# Substitutions in a nanobody against a bacterial monooxygenase

A lysine projects from a helix of the target, a bacterial antibiotic biosynthesis monooxygenase, and meets four side chains from CDR3, the third binding loop of a 125-residue nanobody. All structures and changes in binding described here are computed, not measured.

Target sequence: MNPTDIHVIIRYRAQPGQAETALRELAALVTVVRREERDCTGIIIVQRDEDPCDFTLLETWTSREAYAGPHLQTPHIQAFKARAGGFMAGAPEITYWREGCRV

Starting nanobody: QVQLQESGGGLVQAGGSLRLSCAASGHPFSNYDMGWFRQAPGKEREFVGAINRDGSTISYADSVKDRFTISRDNAKNTVYLEMNNLKPEDTAVYYCAATFAFGELELEQKNYNYWGQGTQVTVSS

A model of the two together, with the target as the first chain:
Amino acid sequence: MNPTDIHVIIRYRAQPGQAETALRELAALVTVVRREERDCTGIIIVQRDEDPCDFTLLETWTSREAYAGPHLQTPHIQAFKARAGGFMAGAPEITYWREGCRV
Amino acid sequence: QVQLQESGGGLVQAGGSLRLSCAASGHPFSNYDMGWFRQAPGKEREFVGAINRDGSTISYADSVKDRFTISRDNAKNTVYLEMNNLKPEDTAVYYCAATFAFGELELEQKNYNYWGQGTQVTVSS
């Protein structure tokens, strides 16, 4: 991972009873992203320890423009959007971060 | 699945006004960005405007800016298009569309996953 990469943090909440489905769908999506999008340099999906319906995706990208532009237009993102209303309780919160320190 | 139904279309004289409504059902309406598109006879469908899930961001095509207003009422699962100072070139079938909110507001029809049947607006000169 390059220290100048942008960190993209995406927060989702799954619908009640849909945490396993949401994880499966997110895992499938990010597998395609890592296979097909060279500008994505890393993805970690975490679930809140006390509430598995709370998801955070910790992503790294070569630029904000790569994430916010071409990435969001890919067929796999659009296909995910078409299904997301079935298992997600709300729209994702997407925020952009720069690395401050690493030890 | 989201189901959309437009209403409020009709015949109006140039300079007049119409208000279109689009009622949504199915998945929670407040999770969706909403768009209005139109298709004139013999032309491709074109963007009119869009409003994000909570109404805080609204975008309009240049040709309708300052004449059209988009609003939404999430309690009523409805998005509105208020059209003022209508012109003959506004004659078209108007479509309501929805896409799961996912960051930036979508301006292209290919990025909208759910569509209404359309409502005809005819502006006579």

Numbering runs sequentially along each chain rather than following an antibody scheme, making that target lysine Lys81. Each variant makes one substitution in the current lead, the best binder so far, which is initially the starting nanobody.

## Thr99Val

Binder Thr99, in CDR3, hydrogen-bonds to target Lys81. Is Thr99Val worth synthesizing for tighter binding?

Prediction: Probably not; binding looks unchanged. Valine is similar in size but lacks the hydroxyl and only grazes the lysine, so the hydrogen bond seems dispensable in this design.

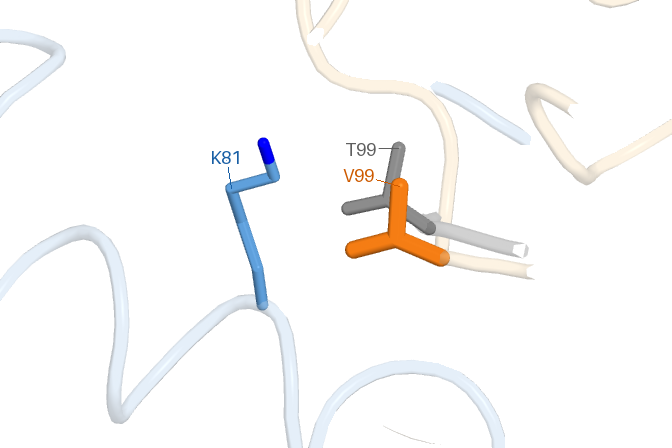
Thr99Val is shown with the old side chain in gray, the new one in orange and target Lys81 in blue. Dashes in these pictures mark polar contacts in a single prediction; the text goes by what most predictions agree on, which may be fewer bonds.

## Asn31Thr

In CDR1, binder Asn31 hydrogen-bonds to the target's Ala89 backbone and rests against its Gly90. Does Asn31Thr leave binding increased, decreased or unchanged?

Prediction: Unchanged. Threonine keeps the glycine contact without the hydrogen bond, while binder Phe100 and Phe102 lose target Gly90 and Tyr12, respectively. A compact polar residue may suffice here.

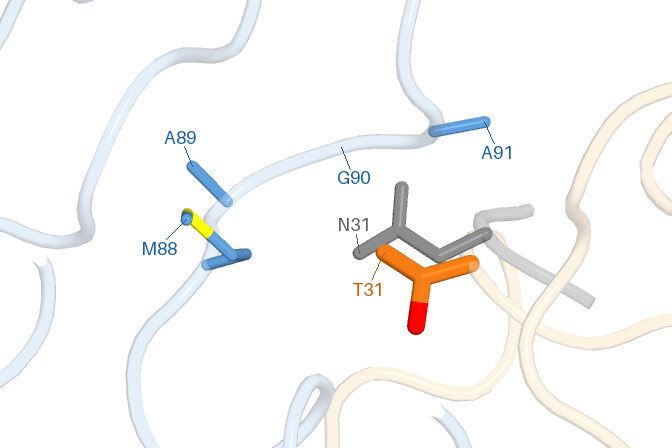
Asn31Thr is shown beside target Met88, Ala89, Gly90 and Ala91.

## Phe100Thr

Binder Phe100, in CDR3, lies across target Lys81, Ala84, Gly85, Gly90, Ala91 and Pro92. Claim: Phe100Thr binds better than the current lead. Agree or disagree?

Prediction: Disagree; it is expected to bind far worse. No reliable bound arrangement emerges. Glycines and alanines leave an open surface that a broad ring can cover, and threonine is probably too small to do so.

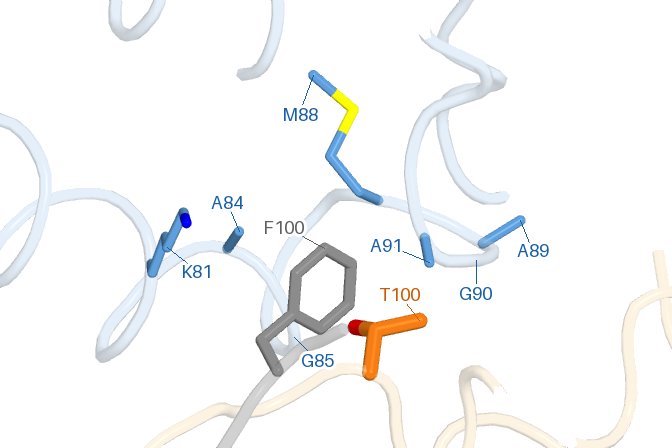
Phe100Thr is shown with target residues including Lys81, Ala84, Gly85 and Gly90.

## Tyr114Met

Binder Tyr114, at the end of CDR3, hydrogen-bonds to the backbone of target Ala82. Is Tyr114Met affinity-enhancing, affinity-reducing or affinity-neutral?

Prediction: Affinity-neutral. Methionine makes no lasting target contact, and binder Thr99 loses its bond to target Lys81. Neither hydrogen bond appears essential in this setting.

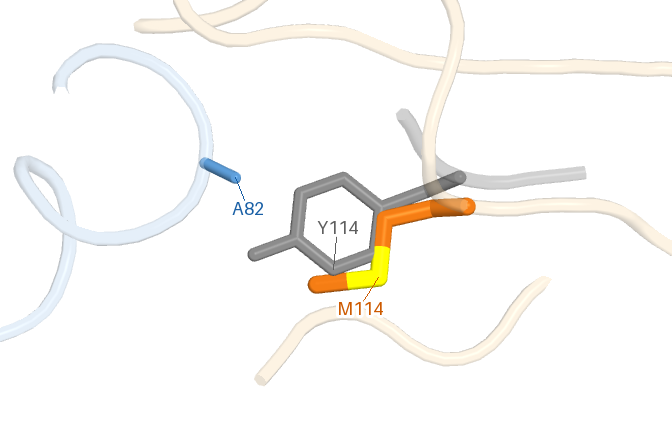
Tyr114Met is shown near target Ala82.

## Ala101Phe

Binder Ala101, in CDR3, just brushes target Ala91 and Pro92. Is Ala101Phe worth making for a tighter hold?

Prediction: No, it probably binds worse. The nanobody cannot be placed with confidence. A third consecutive phenylalanine may crowd the loop or disturb its neighboring rings.

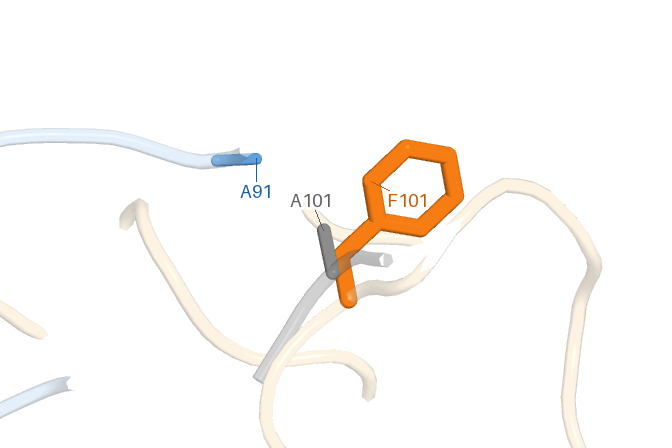
Ala101Phe is shown beside target Ala91.

## Tyr32Trp

Binder Tyr32, in CDR1, makes glancing contact with target Gly85. With Tyr32Trp, is binding increased, decreased or unchanged?

Prediction: Decreased. The complex has no well-defined geometry. The faint original contact does not explain the loss, though tryptophan may fit poorly among the binder's own loops.

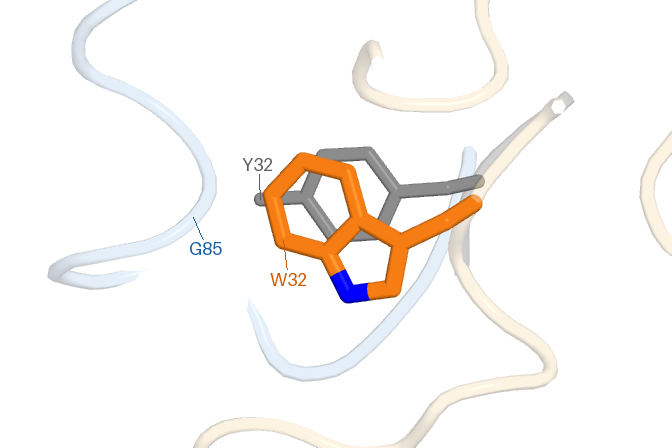
Tyr32Trp is shown near target Gly85.

## Asn31Lys

Binder Asn31 meets the target loop at Ala89 and Gly90. Claim: Asn31Lys makes a better binder than the current lead. Agree or disagree?

Prediction: Disagree; modelled binding is worse. The variant finds no convincing placement. Since threonine is tolerated, lysine's length or charge is a likelier cause than the loss of asparagine's hydrogen bond.

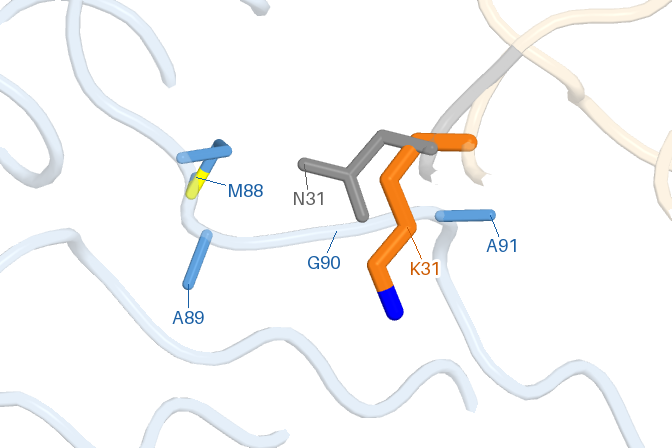
Asn31Lys is shown with target residues Met88 through Ala91.

## Glu106Trp

Binder Glu106, in CDR3, forms a salt bridge with target Lys81. Does Glu106Trp enhance affinity, reduce it or leave it alone?

Prediction: Strongly affinity-reducing. No dependable complex is obtained. Tryptophan removes the lysine's negative partner and adds considerable bulk, and either change could contribute.

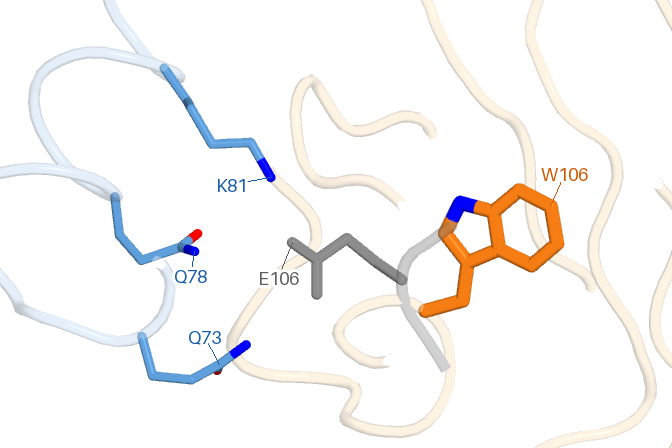
Glu106Trp is laid onto the earlier design's pose, with target Gln73, Gln78 and Lys81.

## Thr99Ile

Binder Thr99 offers its hydroxyl to target Lys81. If the goal is tighter binding, does Thr99Ile merit synthesis?

Prediction: No, it likely binds worse. Its position on the target is uncertain. Valine also lacks the hydroxyl yet is tolerated in the same design, which suggests that isoleucine's extra carbon does not fit.

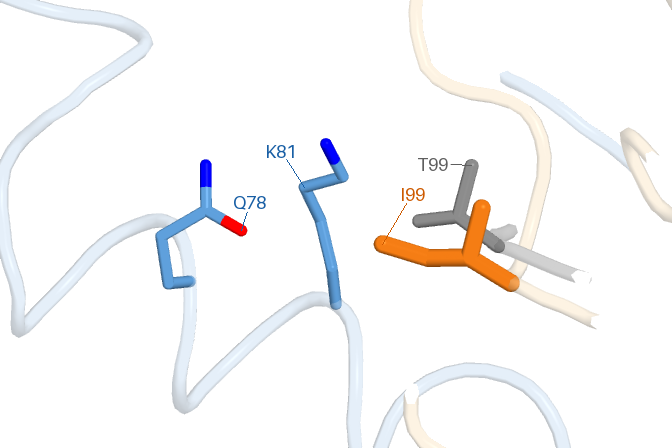
Thr99Ile is shown beside target Gln78 and Lys81.

## Asn113His

Binder Asn113, in CDR3, sits against target Ala82. Is binding increased, decreased or unchanged by Asn113His?

Prediction: Greatly increased, and this variant becomes the current lead. Histidine hydrogen-bonds to both the backbone and side chain of target Gln78 and lies against target Lys81 and Ala82. Its ring offers polar nitrogens and a flat face, which plausibly suit this partly polar helix.

Elsewhere, binder Phe102 trades target Tyr12 and Ile77 for Ile94, and binder Asn31 loses its packing against target Gly90.

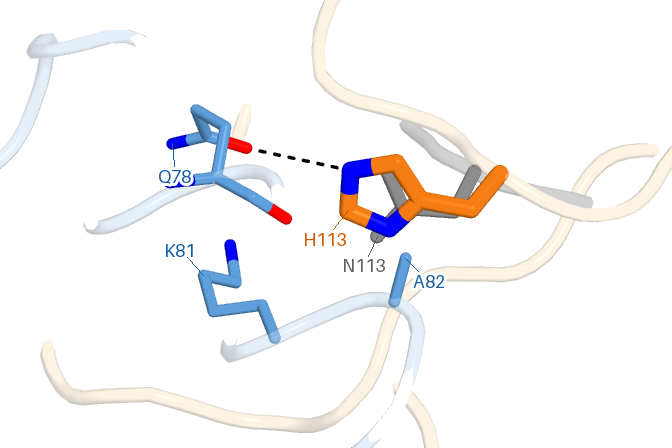
Asn113His is shown with target Gln78, Lys81 and Ala82.

## Thr99Val with His113

In the current lead, binder Thr99 still hydrogen-bonds to target Lys81. Claim: Thr99Val now gives a better binder. Agree or disagree?

Prediction: Disagree; computed binding is worse. Valine again hardly reaches the lysine. The hydroxyl may matter more once binder His113 also leans on that residue, so a neutral result need not transfer between designs.

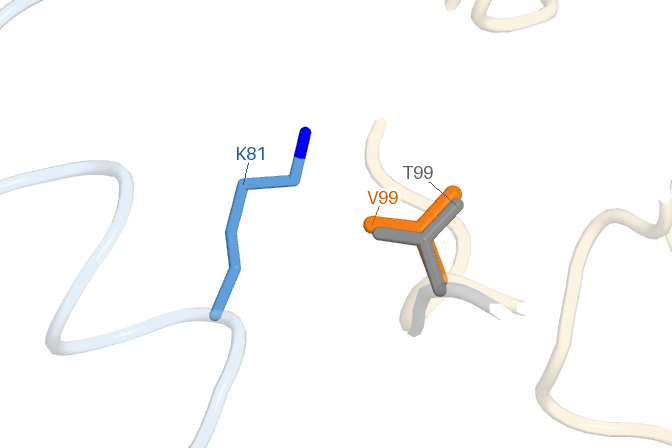
Thr99Val is shown next to target Lys81.

## Phe102Trp

Binder Phe102, in CDR3, nestles among target Leu72, Phe80, Lys81, Pro92 and Ile94. Is Phe102Trp affinity-enhancing, affinity-reducing or affinity-neutral?

Prediction: Affinity-reducing. Tryptophan reaches target Tyr12 but gives up target Leu72 and Ile94. The larger ring probably sits less snugly in this hydrophobic patch.

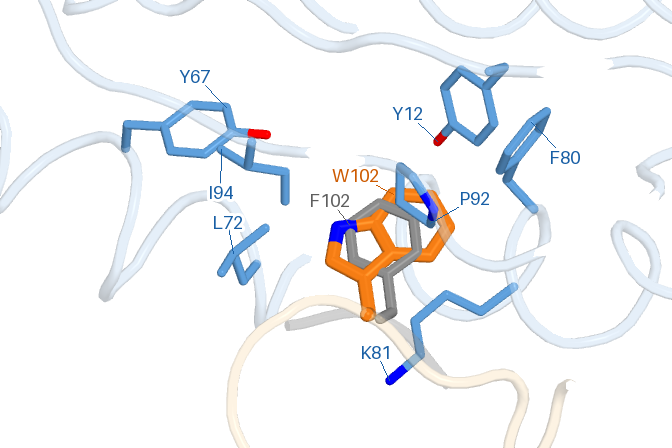
Phe102Trp is shown among target Tyr12, Tyr67, Leu72, Phe80, Lys81, Pro92 and Ile94.

## Tyr32Ala

Binder Tyr32 only skims target Gly85. Is Tyr32Ala worth synthesizing for stronger binding?

Prediction: No, it probably binds far worse. No trustworthy binding mode appears. With both larger and smaller replacements disfavored, tyrosine may support the binding loops in a way its target contact does not reveal.

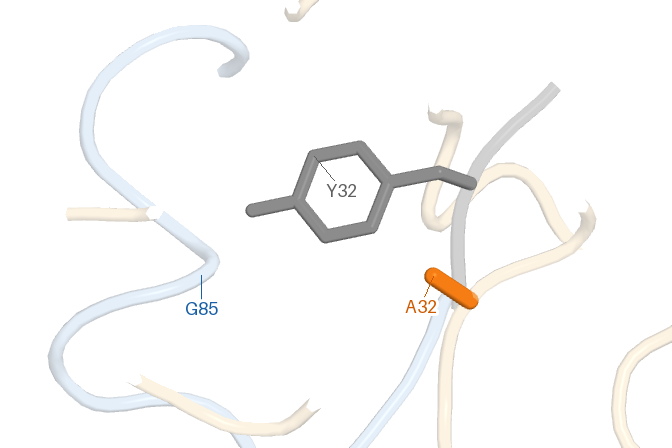
Tyr32Ala is shown beside target Gly85.

## Thr99Asp

Binder Thr99 is an uncharged hydrogen-bond partner for target Lys81. Does Thr99Asp leave binding increased, decreased or unchanged?

Prediction: Greatly decreased. Aspartate does form a salt bridge with the lysine, but binder His113 loses its contact there, and binder Phe102 exchanges target Ile94 for Tyr12 and Ile77. Burying a second negative charge near binder Glu106 may cost more than the bridge returns.

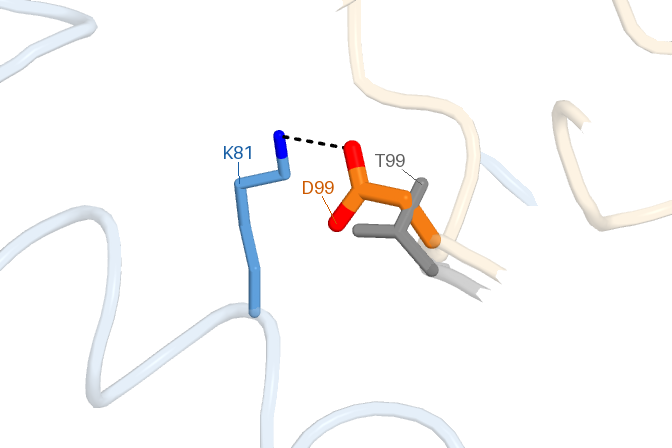
Thr99Asp is shown with target Lys81.

## Asn111Lys

Binder Asn111, in CDR3, hydrogen-bonds to target Gln73 and touches target Gln78. Claim: Asn111Lys improves on the current lead. Agree or disagree?

Prediction: Disagree; it is expected to bind far worse. Lysine keeps both contacts, but binder His113 loses its hydrogen bonds to target Gln78, and binder Phe102 swaps target Ile94 for Tyr12. The long, charged side chain may do its harm by disturbing the histidine.

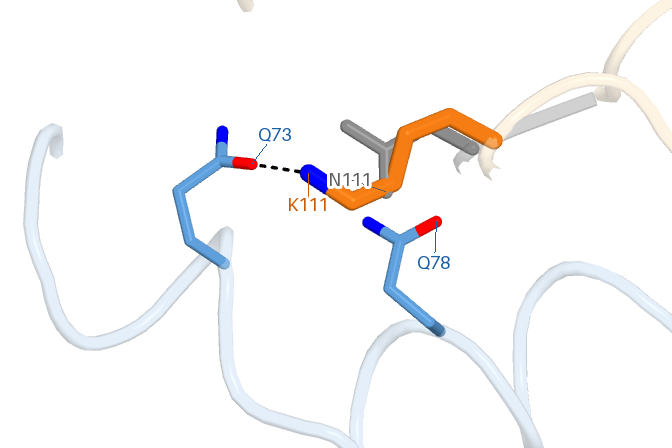
Asn111Lys is shown near target Gln73 and Gln78.

## Ala101Ile

Binder Ala101 lies at the fringe of target Ala91 and Pro92. Is Ala101Ile enhancing, reducing or neutral for affinity?

Prediction: Strongly affinity-reducing. As with phenylalanine, the bound arrangement is unresolved. Both results suggest that this position has little room for bulk.

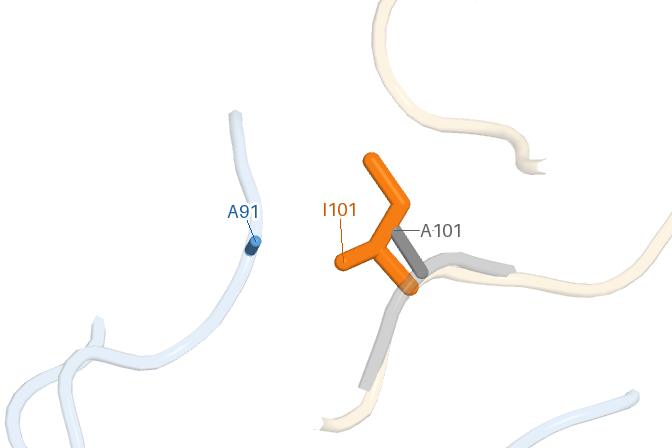
Ala101Ile is shown next to target Ala91.

## Asn111Asp

Binder Asn111 bonds to target Gln73 while resting on target Gln78. Is Asn111Asp worth making for tighter binding?

Prediction: No, it probably binds far worse. Aspartate keeps the packing but loses the hydrogen bond, and binder Lys110 bonds to target Gln73 instead. Binder Phe102 again trades target Ile94 for Tyr12 and Ile77. Aspartate lacks asparagine's hydrogen-bond donor, and with both charges faring badly, a neutral amide seems best suited here.

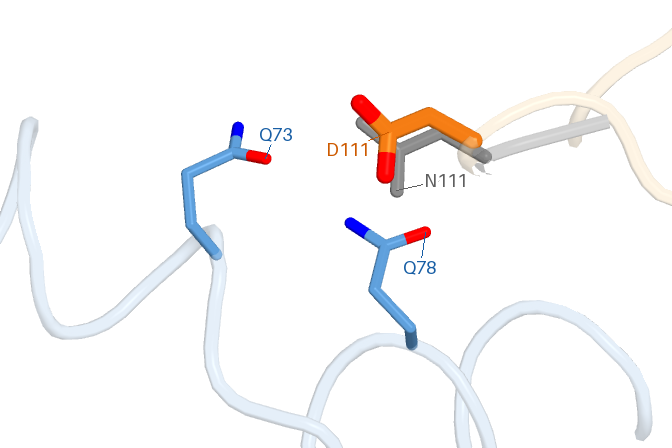
Asn111Asp is shown with target Gln73 and Gln78.

## Arg53Trp

Binder Arg53, in CDR2, leans on target Ala91. Is binding increased, decreased or unchanged by Arg53Trp?

Prediction: Increased, and this variant becomes the current lead. Tryptophan covers the same alanine, whose methyl group probably suits an aromatic face better than a charged side chain.

Nearby adjustments may also contribute. Binder Asn31 moves its hydrogen bonding from the target's Ala89 backbone to those of Met88 and Gly90, and binder Phe100 shifts from target Ala91 to Pro92.

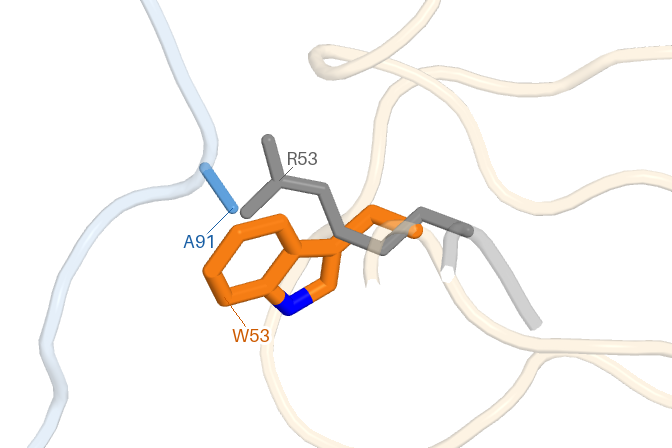
Arg53Trp is shown beside target Ala91.

## Arg53Trp with Asn113His

The best design overall carries Asn113His and Arg53Trp. It is predicted to bind far better than the starting nanobody, and its interface is modelled with confidence.

Final sequence: QVQLQESGGGLVQAGGSLRLSCAASGHPFSNYDMGWFRQAPGKEREFVGAINWDGSTISYADSVKDRFTISRDNAKNTVYLEMNNLKPEDTAVYYCAATFAFGELELEQKNYHYWGQGTQVTVSS

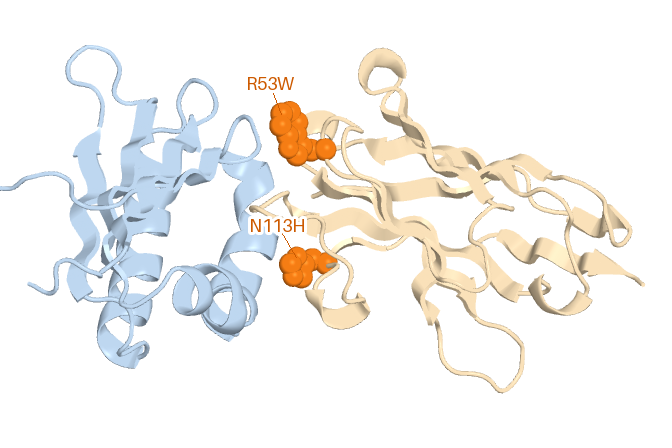
The whole final complex is shown with the target in pale blue, the binder in pale orange and the substituted side chains, Trp53 and His113, as orange spheres.

## What this target wants from a binder

The predictions favor aromatic rings matched to the target's nonpolar surfaces: binder Phe100 over the glycine- and alanine-rich stretch, Phe102 against target Leu72, Pro92 and Ile94, and Trp53 on target Ala91. On the polar side, they favor acidic Glu106 in the binder for target Lys81, neutral Asn111 for target Gln73, and the hydrogen-bonding ring of His113 for target Gln78.

In the binder's supporting positions, they favor a small Ala101 and a tyrosine at 32, despite their light target contacts. Threonine remains the preferred residue tried at 99, although its bond to the lysine is not among the final design's contacts. Threonine at 31 and methionine at 114 are tolerated, at least in the starting design.

The predictions argue against added bulk at binder positions 32, 99, 101 and 102, small replacements for the rings at 32 and 100, and tryptophan in place of Glu106. They also disfavor lysine at 31, either charge at 111, and aspartate at 99, even though that aspartate forms a salt bridge.